# Nanobody mutations against a Staphylothermus ribosomal subunit interface protein

The target is a ribosomal subunit interface protein from Staphylothermus, possibly a single domain of it.

Target sequence: MRKTRIKTLNLNLEEIKLEDLANIIEYVEEHVREYLEQVLPPKSEYDIIVKITHEGDKITLFLDIGVKAGYIDIMNYNKILGDAINEARRIFERELRKYKQVEKVSTQ

Starting nanobody, numbered sequentially along the chain: QVQLQESGGGLVQPGGSLRLSCAASGSVDDIFYMGWYRQPPGKQREWVATIFDAGAINYADSVKGRFAISRDNAKNTVYLQMNDLKPEDTAVYYCNAREYRSESWGQGTQVTVSS

Predicted starting complex, target first:
């Protein structure tokens, strides 16, 4: 069972570096992993792919989360993946809001 | 760093109700999720309920339908409403908060369900 989300934000962030984006990727990945560990059965198999690109005034998040379906059919894997994507998206946006947008200096 | 303070524990008869509170302070904007664990007498600490930053909620099977976790973001406080309490719910209840690669715990509040 797999879900993919691509989210592009029109943000021109002051002083954000490749190292900062890599740290946000790790932060988002850890949050998704903690969520899946809490809601999935023990020893469940899953994978998480998080990519962030910053090109000009656009920042794009690519999320791809897969969970191997188990024998236990009482789990709503579609809802679990949807919730995991929402948690990841919220953390991604929260971390980006810690950076100031680029503003033009219009004096003189 | 997050500091956690529980309150609301006490002695209650079977079938009764209690509401636990966990007030968070410090670096609360970095929290991934908050939750409740409990440690019954002579047993290992066990998970009870979790509320995630975007609002996803999960419960242990033993408390589903009887306990409800909620959050007041204005107060940075998480609640555990415990209804239809049973003697096996007797435990020290701990609030926890998870951040990136770190975890914070409260001091615990005693809940005793006894006739």
């Amino acid at each position: 069972m797999r879900k993919t989300r691509i989210k592009t934000l029109n943000l021109n962030l002051e002083e954000i570096k490749l190292e900062d984006l890599a740290n946000i990727i790790e932060y988002v990945e850890e949050h998704v992993r903690e969520y899946l560990e809490q809601v999935l059965p023990p020893k469940s198999e899953y994978d998480i792919i998080v990519k962030i690109t910053h090109e000009g005034d656009k920042i794009t998040l690519f999320l791809d989360i897969g969970v191997k379906a188990g024998y236990i059919d009482i789990m709503n894997y579609n809802k679990i993946l949807g919730d995991a994507i929402n948690e990841a998206r919220r953390i991604f946006e929260r971390e980006l809001r810690k950076y100031k947008q680029v503003e033009k200096v219009s004096t003189q | 760093q997050v500091q956690l303070q529980e309150s609301g524990g006490g002695l209650v008869q079977p079938g009764g109700s209690l509401r636990l509170s966990c007030a968070a302070s410090g670096s609360v904007d970095d929290i991934f999720y908050m939750g409740w664990y409990r440690q019954p007498p002579g047993k290992q600490r066990e998970w009870v309920a979790t509320i995630f930053d975007a609002g996803a909620i999960n419960y242990a099977d033993s408390v589903k339908g009887r306990f409800a976790i909620s959050r007041d973001n204005a107060k940075n406080t998480v609640y555990l409403q415990m209804n239809d309490l049973k003697p096996e719910d007797t435990a020290v209840y701990y609030c926890n908060a998870r951040e990136y690669r770190s975890e914070s715990w409260g001091q615990g509040t005693q809940v005793t369900v006894s006739s």

All structures and changes in binding described here are computed, and none has been measured experimentally.

## 1. Position 33 in CDR1

The first candidate changes Y to H at position 33 and is predicted to bind better. The starting nanobody has no reliable placement on the target, whereas binder H33 forms a hydrogen bond with target E34. The compact, polar imidazole may suit this acidic neighbor better than the longer tyrosine. This candidate becomes the parent sequence.

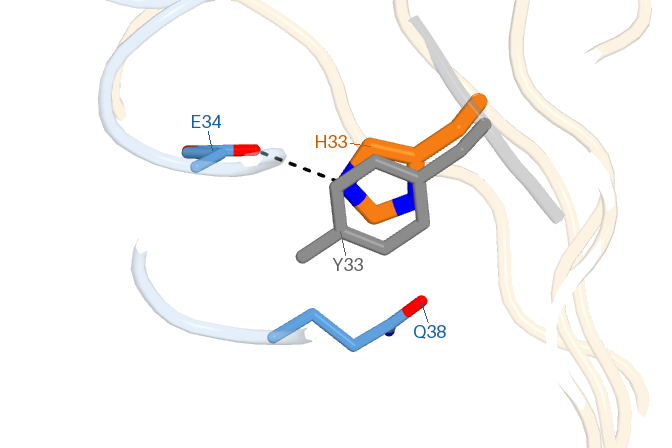
Y to H at position 33 near target E34 and Q38, with the old side chain in gray, the new one in orange and target residues in blue. Dashes in these pictures mark polar contacts in a single prediction; the text follows the consensus of the predictions, so the two can differ.

## 2. Positions 31 and 32 in CDR1

With I to T at position 31 and F to M at position 32, computed binding goes down. Binder residue 31 keeps its backbone hydrogen bond to target R94, and M32 lies against target Y27, E30 and H31, as F32 does. Binder R101 even gains a salt bridge to target E26. These contacts do not explain the decline, and neither mutation is kept.

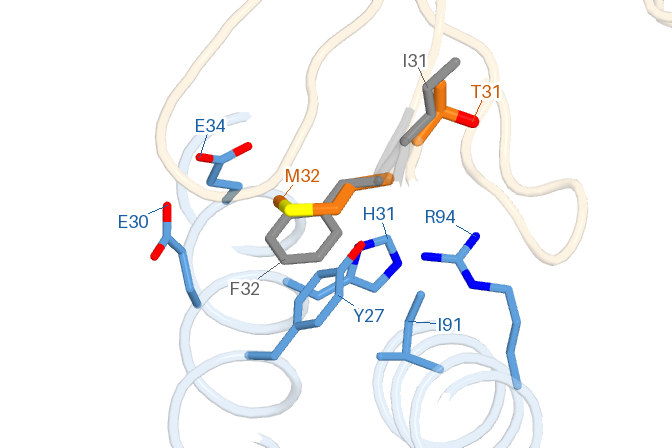
I to T at position 31 and F to M at position 32, with target Y27, E30, H31 and R94.

## 3. Position 32 in CDR1

Changing F to L at position 32 is expected to hurt. Leucine still meets target Y27 and reaches I91, but gives up target E30 and H31. Elsewhere, binder R101 pairs with target E26, while binder A54 leaves target N86 and binder N58 loses its hydrogen bond to target Q38. A broad aromatic ring probably fits here better than an aliphatic chain, and F32 stays.

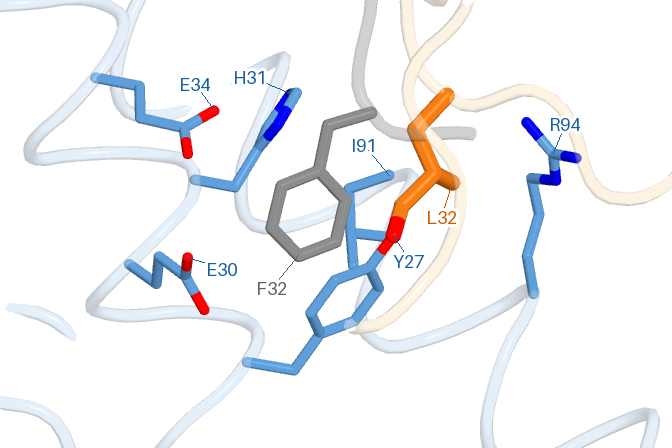
F to L at position 32, with target Y27, E30, H31 and I91.

## 4. Positions 30 in CDR1 and 58 in CDR2

For D to E at position 30 together with N to A at position 58, the predicted effect is positive. Binder E30, like the aspartate, forms a salt bridge with target K98 while lying near the like-charged E95. Binder A58 trades a hydrogen bond to target Q38 for simple packing, and binder A56 gains contact with target D83. Binder R71 no longer lies close to target R90, which may ease repulsion. The benefit cannot be assigned to either mutation alone, and both enter the parent sequence.

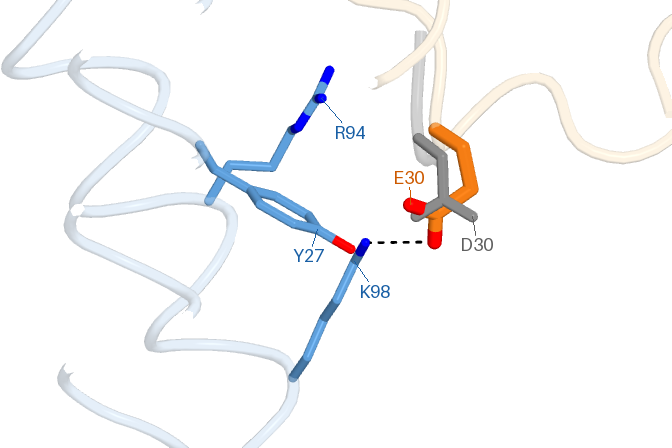
D to E at position 30, with target Y27, R94 and K98.

## 5. Position 58 in CDR2

Computed binding goes down sharply with A to Q at position 58. The longer side chain rests against target V39 instead of Q38, binder F52 loses contact with target H31, and binder R71 returns to the vicinity of target R90. Glutamine may need more room than this site offers, so alanine is retained.

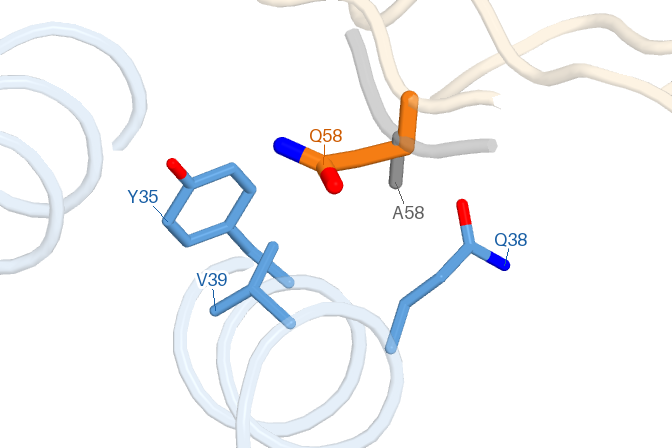
A to Q at position 58, with target Y35, Q38 and V39.

## 6. Position 54 in CDR2

The candidate with A to S at position 54 is predicted to bind much worse. In the parent sequence, A54 nestles against target N86, E87 and R90, and its backbone hydrogen-bonds to E87. With serine, the complex cannot be modeled reliably. Even an added hydroxyl may be hard to accommodate in so close a fit, and the mutation is dropped.

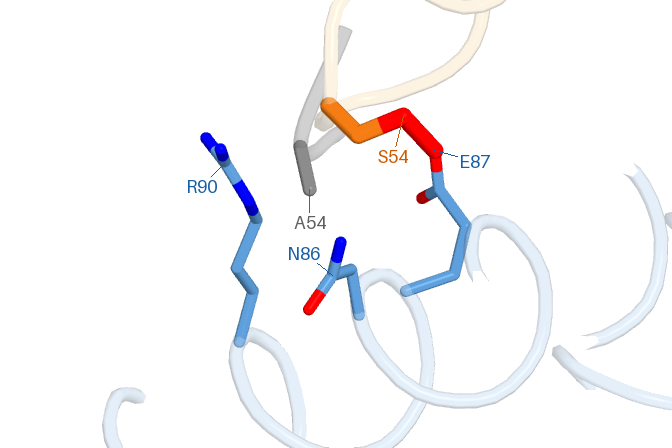
A to S at position 54, with target N86, E87 and R90.

## 7. Position 52 in CDR2

Mutating F to K at position 52 has a strongly negative predicted effect. Binder F52 spans target H31, E34, Y35 and E87, while the lysine candidate finds no dependable binding orientation. Despite the acidic neighbors, the site appears to favor a nonpolar ring over a flexible, charged chain. The parent sequence is unchanged.

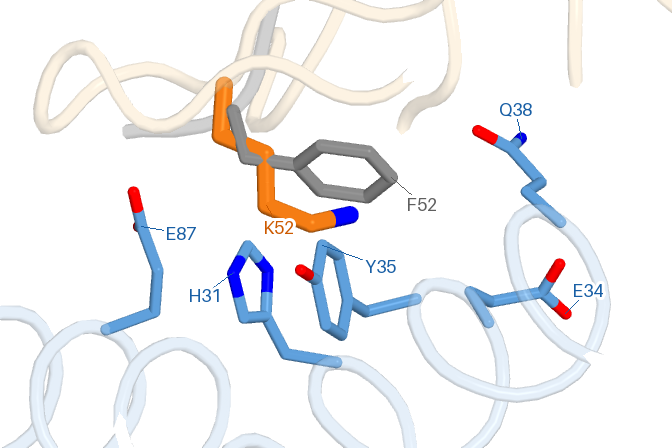
F to K at position 52, with target H31, E34, Y35 and E87.

## 8. Position 100 in CDR3

Replacing Y with K at position 100 is expected to help. Tyrosine hydrogen-bonds to target E26 and lies against E26, Y27 and E30. Lysine keeps only the Y27 contact from this set but forms a salt bridge with target E95, and binder F32 gains contact with target R94. The new charge pair plausibly outweighs both the lost contacts and the proximity of the positive target K98. The mutation is carried forward.

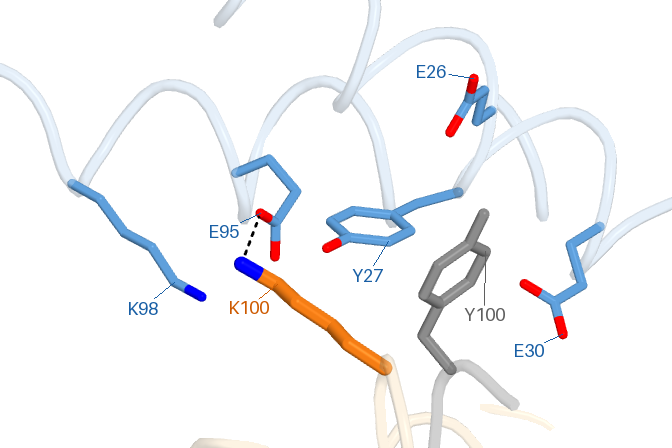
Y to K at position 100, with target E26, Y27, E95 and K98.

## 9. Positions 32 in CDR1 and 52 in CDR2

Combining F to M at position 32 with F to Y at position 52 makes computed binding go down steeply. In the parent sequence, F32 contacts target Y27, I91 and R94, and F52 contacts target H31, E34, Y35, Q38 and E87. The candidate's placement is uncertain. Loss of one ring, a hydroxyl on the other, or both could be responsible, and the two phenylalanines remain.

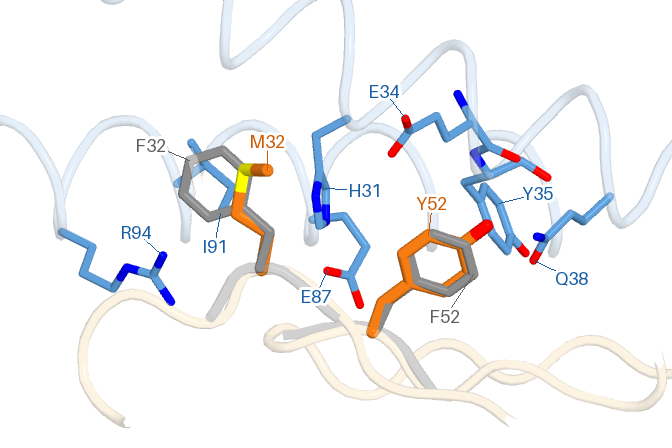
F to M at position 32 and F to Y at position 52, overlaid on the parent complex near target H31, Y35, I91 and R94.

## 10. Positions 30 in CDR1 and 54 in CDR2

A candidate carrying E to Y at position 30 and A to P at position 54 is predicted to bind far worse. It yields no trustworthy complex. Tyrosine cannot reproduce the salt bridge from binder E30 to target K98, and proline lacks the backbone NH that A54 can offer target E87. Either loss could matter, and both mutations are discarded.

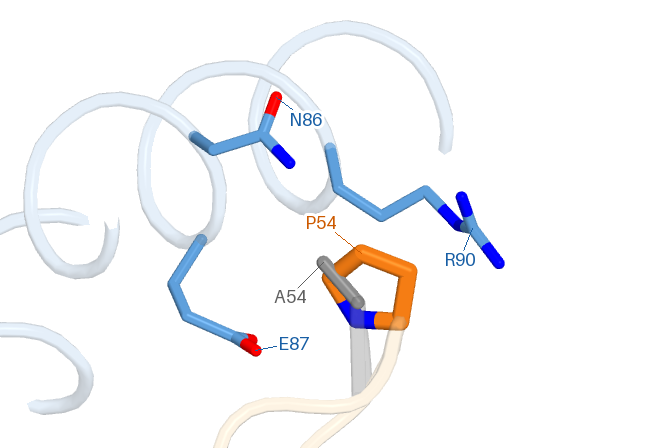
A to P at position 54, overlaid on the parent complex near target N86, E87 and R90.

## 11. Position 50 in CDR2

Changing T to F at position 50 is expected to hurt considerably. The ring touches target Q38 but cannot replace the threonine's hydrogen bond to it. Binder H33 gains packing with target E34, yet the salt bridges from binder R98 to target E30 and from binder K100 to target E95 disappear. The added bulk may disturb how CDR3 meets the target, and T50 is kept.

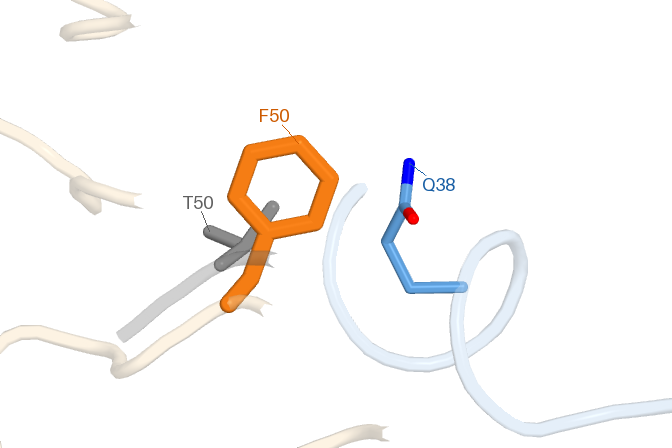
T to F at position 50, with target Q38.

## 12. Position 50 in CDR2

With T to L at position 50, the predicted effect is strongly negative, and the nanobody has no well-defined position on the target. Leucine, like phenylalanine, is larger than threonine and cannot hydrogen-bond to target Q38 through its side chain. The two results suggest a preference for a small polar residue, so threonine stays.

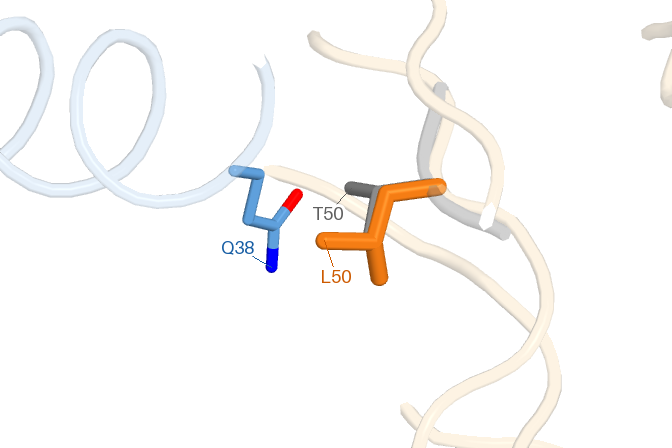
T to L at position 50, overlaid on the parent complex near target Q38.

## 13. Position 29 in CDR1

Computed binding goes down markedly for D to V at position 29. Binder D29 only grazes target R94, and valine makes no consistent contact. The nanobody nevertheless shifts, breaking the salt bridge from binder E30 to target K98 and the backbone hydrogen bond from binder I31 to target R94. Direct contacts at position 29 do not account for this, although aspartate may support the loop's shape. The mutation is not adopted.

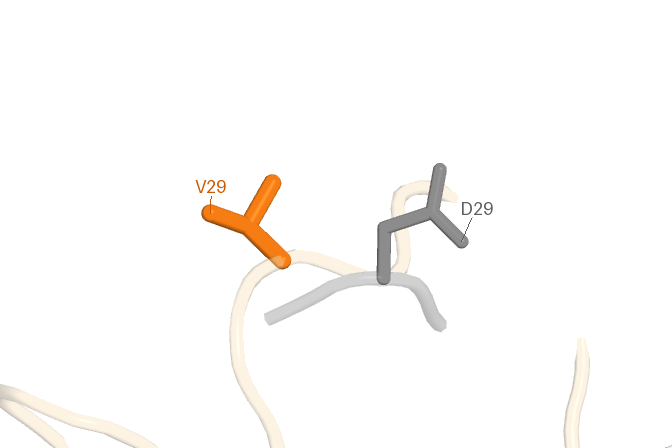
D to V at position 29, with the parent nanobody overlaid on the new arrangement and no target residue near enough to be drawn.

## 14. Position 98 in CDR3

The candidate with R to E at position 98 is predicted to bind much worse. Binder R98 forms salt bridges with target E30 and E34, and after the charge reversal no reliable complex emerges. A carboxylate facing these glutamates would probably be repelled. Arginine remains in the parent sequence.

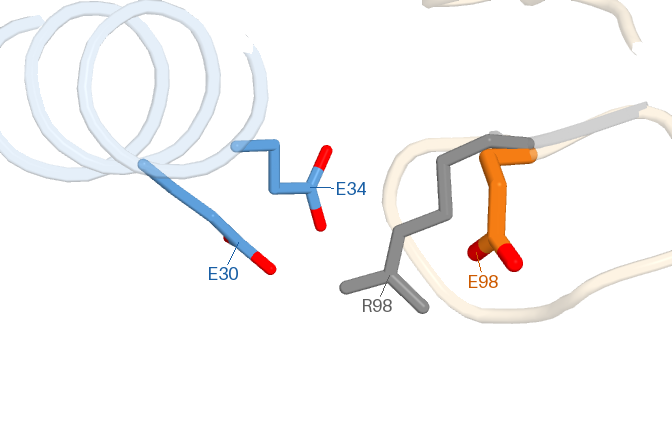
R to E at position 98, overlaid on the parent complex near target E30 and E34.

## 15. Positions 30 and 33 in CDR1

Pairing E to S at position 30 with H to R at position 33 has a large negative predicted effect. Binder R33 turns the hydrogen bond with target E34 into a salt bridge, but binder S30 loses the pairing with target K98 and only brushes Y27. The nanobody moves, taking binder I31 away from target R94 and binder F32 away from target I91 and R94. The new salt bridge apparently does not compensate, though the mutations cannot be judged separately. Neither is retained.

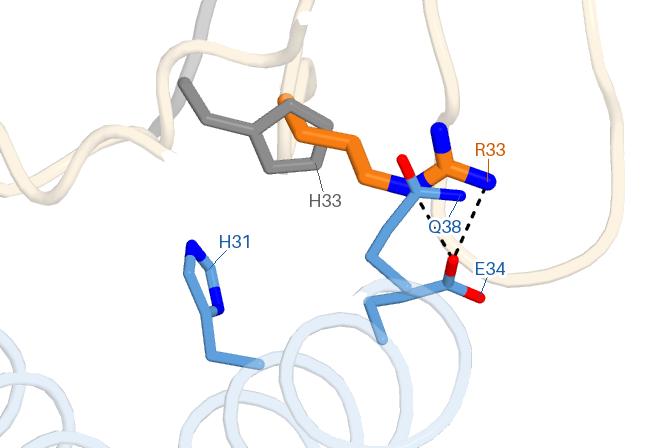
H to R at position 33, with target H31, E34 and Q38.

## 16. Positions 54 in CDR2 and 98 in CDR3

Introducing A to H at position 54 and R to H at position 98 is expected to hurt badly. The model no longer settles on a credible arrangement. Histidine may crowd target E87 and R90 at position 54, while at position 98 it is shorter than arginine and mostly uncharged, a poor substitute opposite target E30 and E34. Their individual effects are unresolved, and the parent sequence stands.

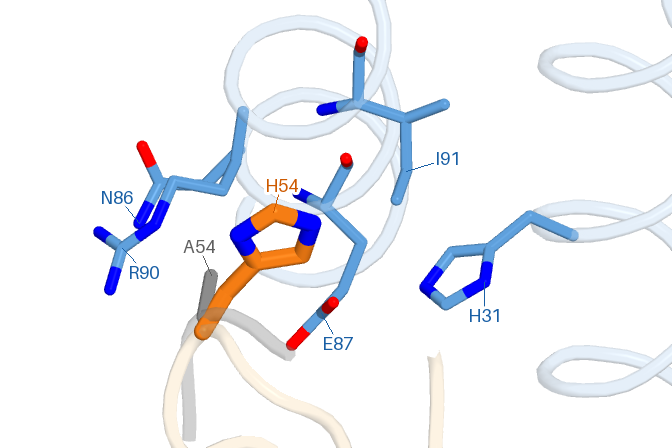
A to H at position 54, overlaid on the parent complex near target N86, E87 and R90.

## 17. Position 31 in CDR1

For I to R at position 31, computed binding goes down substantially. The backbone hydrogen bond to target R94 gives way to contact with target Y27 and a salt bridge to E95, close to the like-charged K98. The nanobody is displaced, and binder F32 loses target Y27, I91 and R94. The new contacts seem to come at the expense of the loop's existing fit, and I31 is kept.

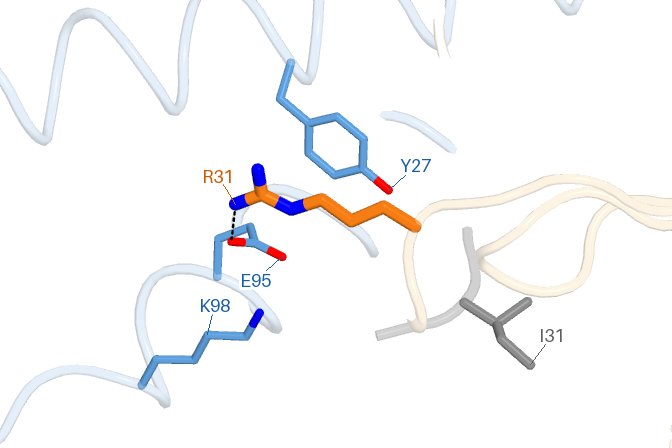
I to R at position 31, with target Y27, E95 and K98.

## 18. Position 53 in CDR2

The candidate with D to F at position 53 is predicted to bind better. Binder D53 forms salt bridges with target R90 and R94. Phenylalanine forfeits these and a backbone hydrogen bond to R90, but keeps the backbone bond to target E87 and lies against R90, I91 and R94. The ring may cover I91 and the arginines' hydrocarbon stems more favorably, without the cost of stripping water from a carboxylate. Although binder F32 loses contact with target R94, this candidate becomes the parent sequence.

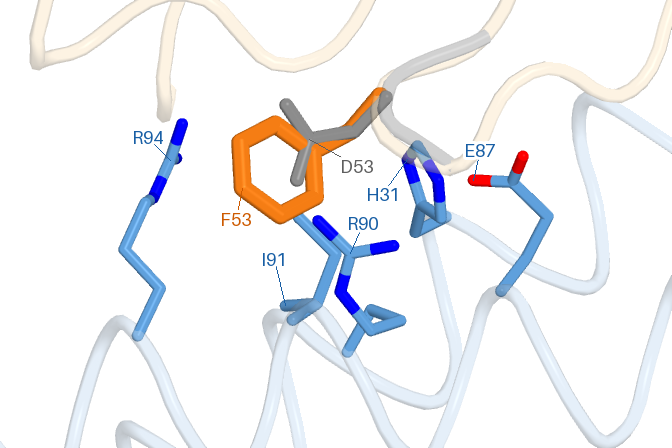
D to F at position 53, with target E87, R90, I91 and R94.

## 19. Position 54 in CDR2

Changing A to F at position 54 has a strongly negative predicted effect, leaving the binding geometry unresolved. Binder A54 sits against target E87 and R90 with a backbone hydrogen bond to E87. As with the other replacements here, the likely difficulty is too little room for more than a methyl group. Alanine is retained.

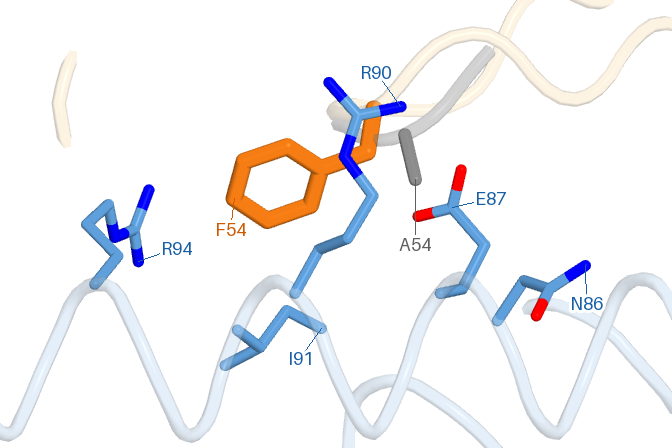
A to F at position 54, with target N86, E87 and R90.

## Final design and predicted preferences

The best design is candidate 18, which carries E30, H33, F53, A58 and K100. It is predicted to bind far better than the starting nanobody, with a confidently modeled interface.

Final sequence: QVQLQESGGGLVQPGGSLRLSCAASGSVDEIFHMGWYRQPPGKQREWVATIFFAGAIAYADSVKGRFAISRDNAKNTVYLQMNDLKPEDTAVYYCNAREKRSESWGQGTQVTVSS

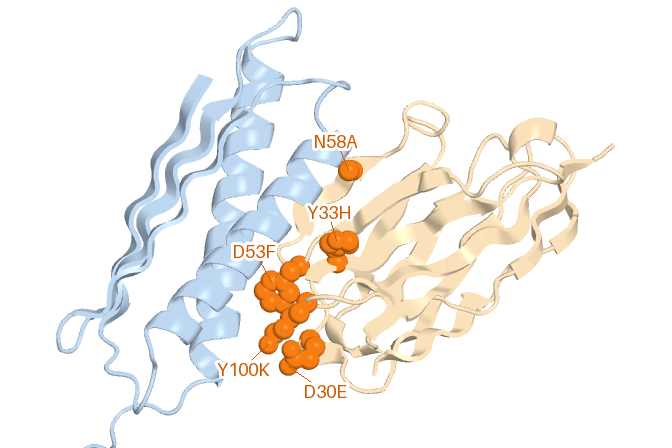
The final complex, with the target in pale blue, the binder in pale orange and side chains that differ from the start as orange spheres.

The predictions favor a binder that covers two helical stretches of the target, E26 to V39 and D83 to K98, with phenylalanine rings. Binder F32 meets target Y27, H31 and I91, binder F52 meets target H31, E34, Y35 and E87, and binder F53 meets target R90, I91 and R94. Backbone hydrogen bonds run from binder residues 53 to 56 to target E87, and from binder D29 and I31 to target R94. Alanine is favored at the apparently tight position 54 and is preferred to glutamine at 58.

Around these contacts, the models favor complementary polar groups. Binder R98 pairs with target E30 and E34, binder K100 with target E95, binder R101 with target E26, and binder E30 with target K98. Binder H33 and T50 supply hydrogen bonds to target E34 and Q38, respectively.

The predictions disfavor anything larger than alanine at 54, bulky nonpolar residues at 50, replacement of the rings at 32 or 52, an acid at 98 and valine at 29. They also disfavor salt bridges gained at the cost of displacing CDR1, as with arginine at 31.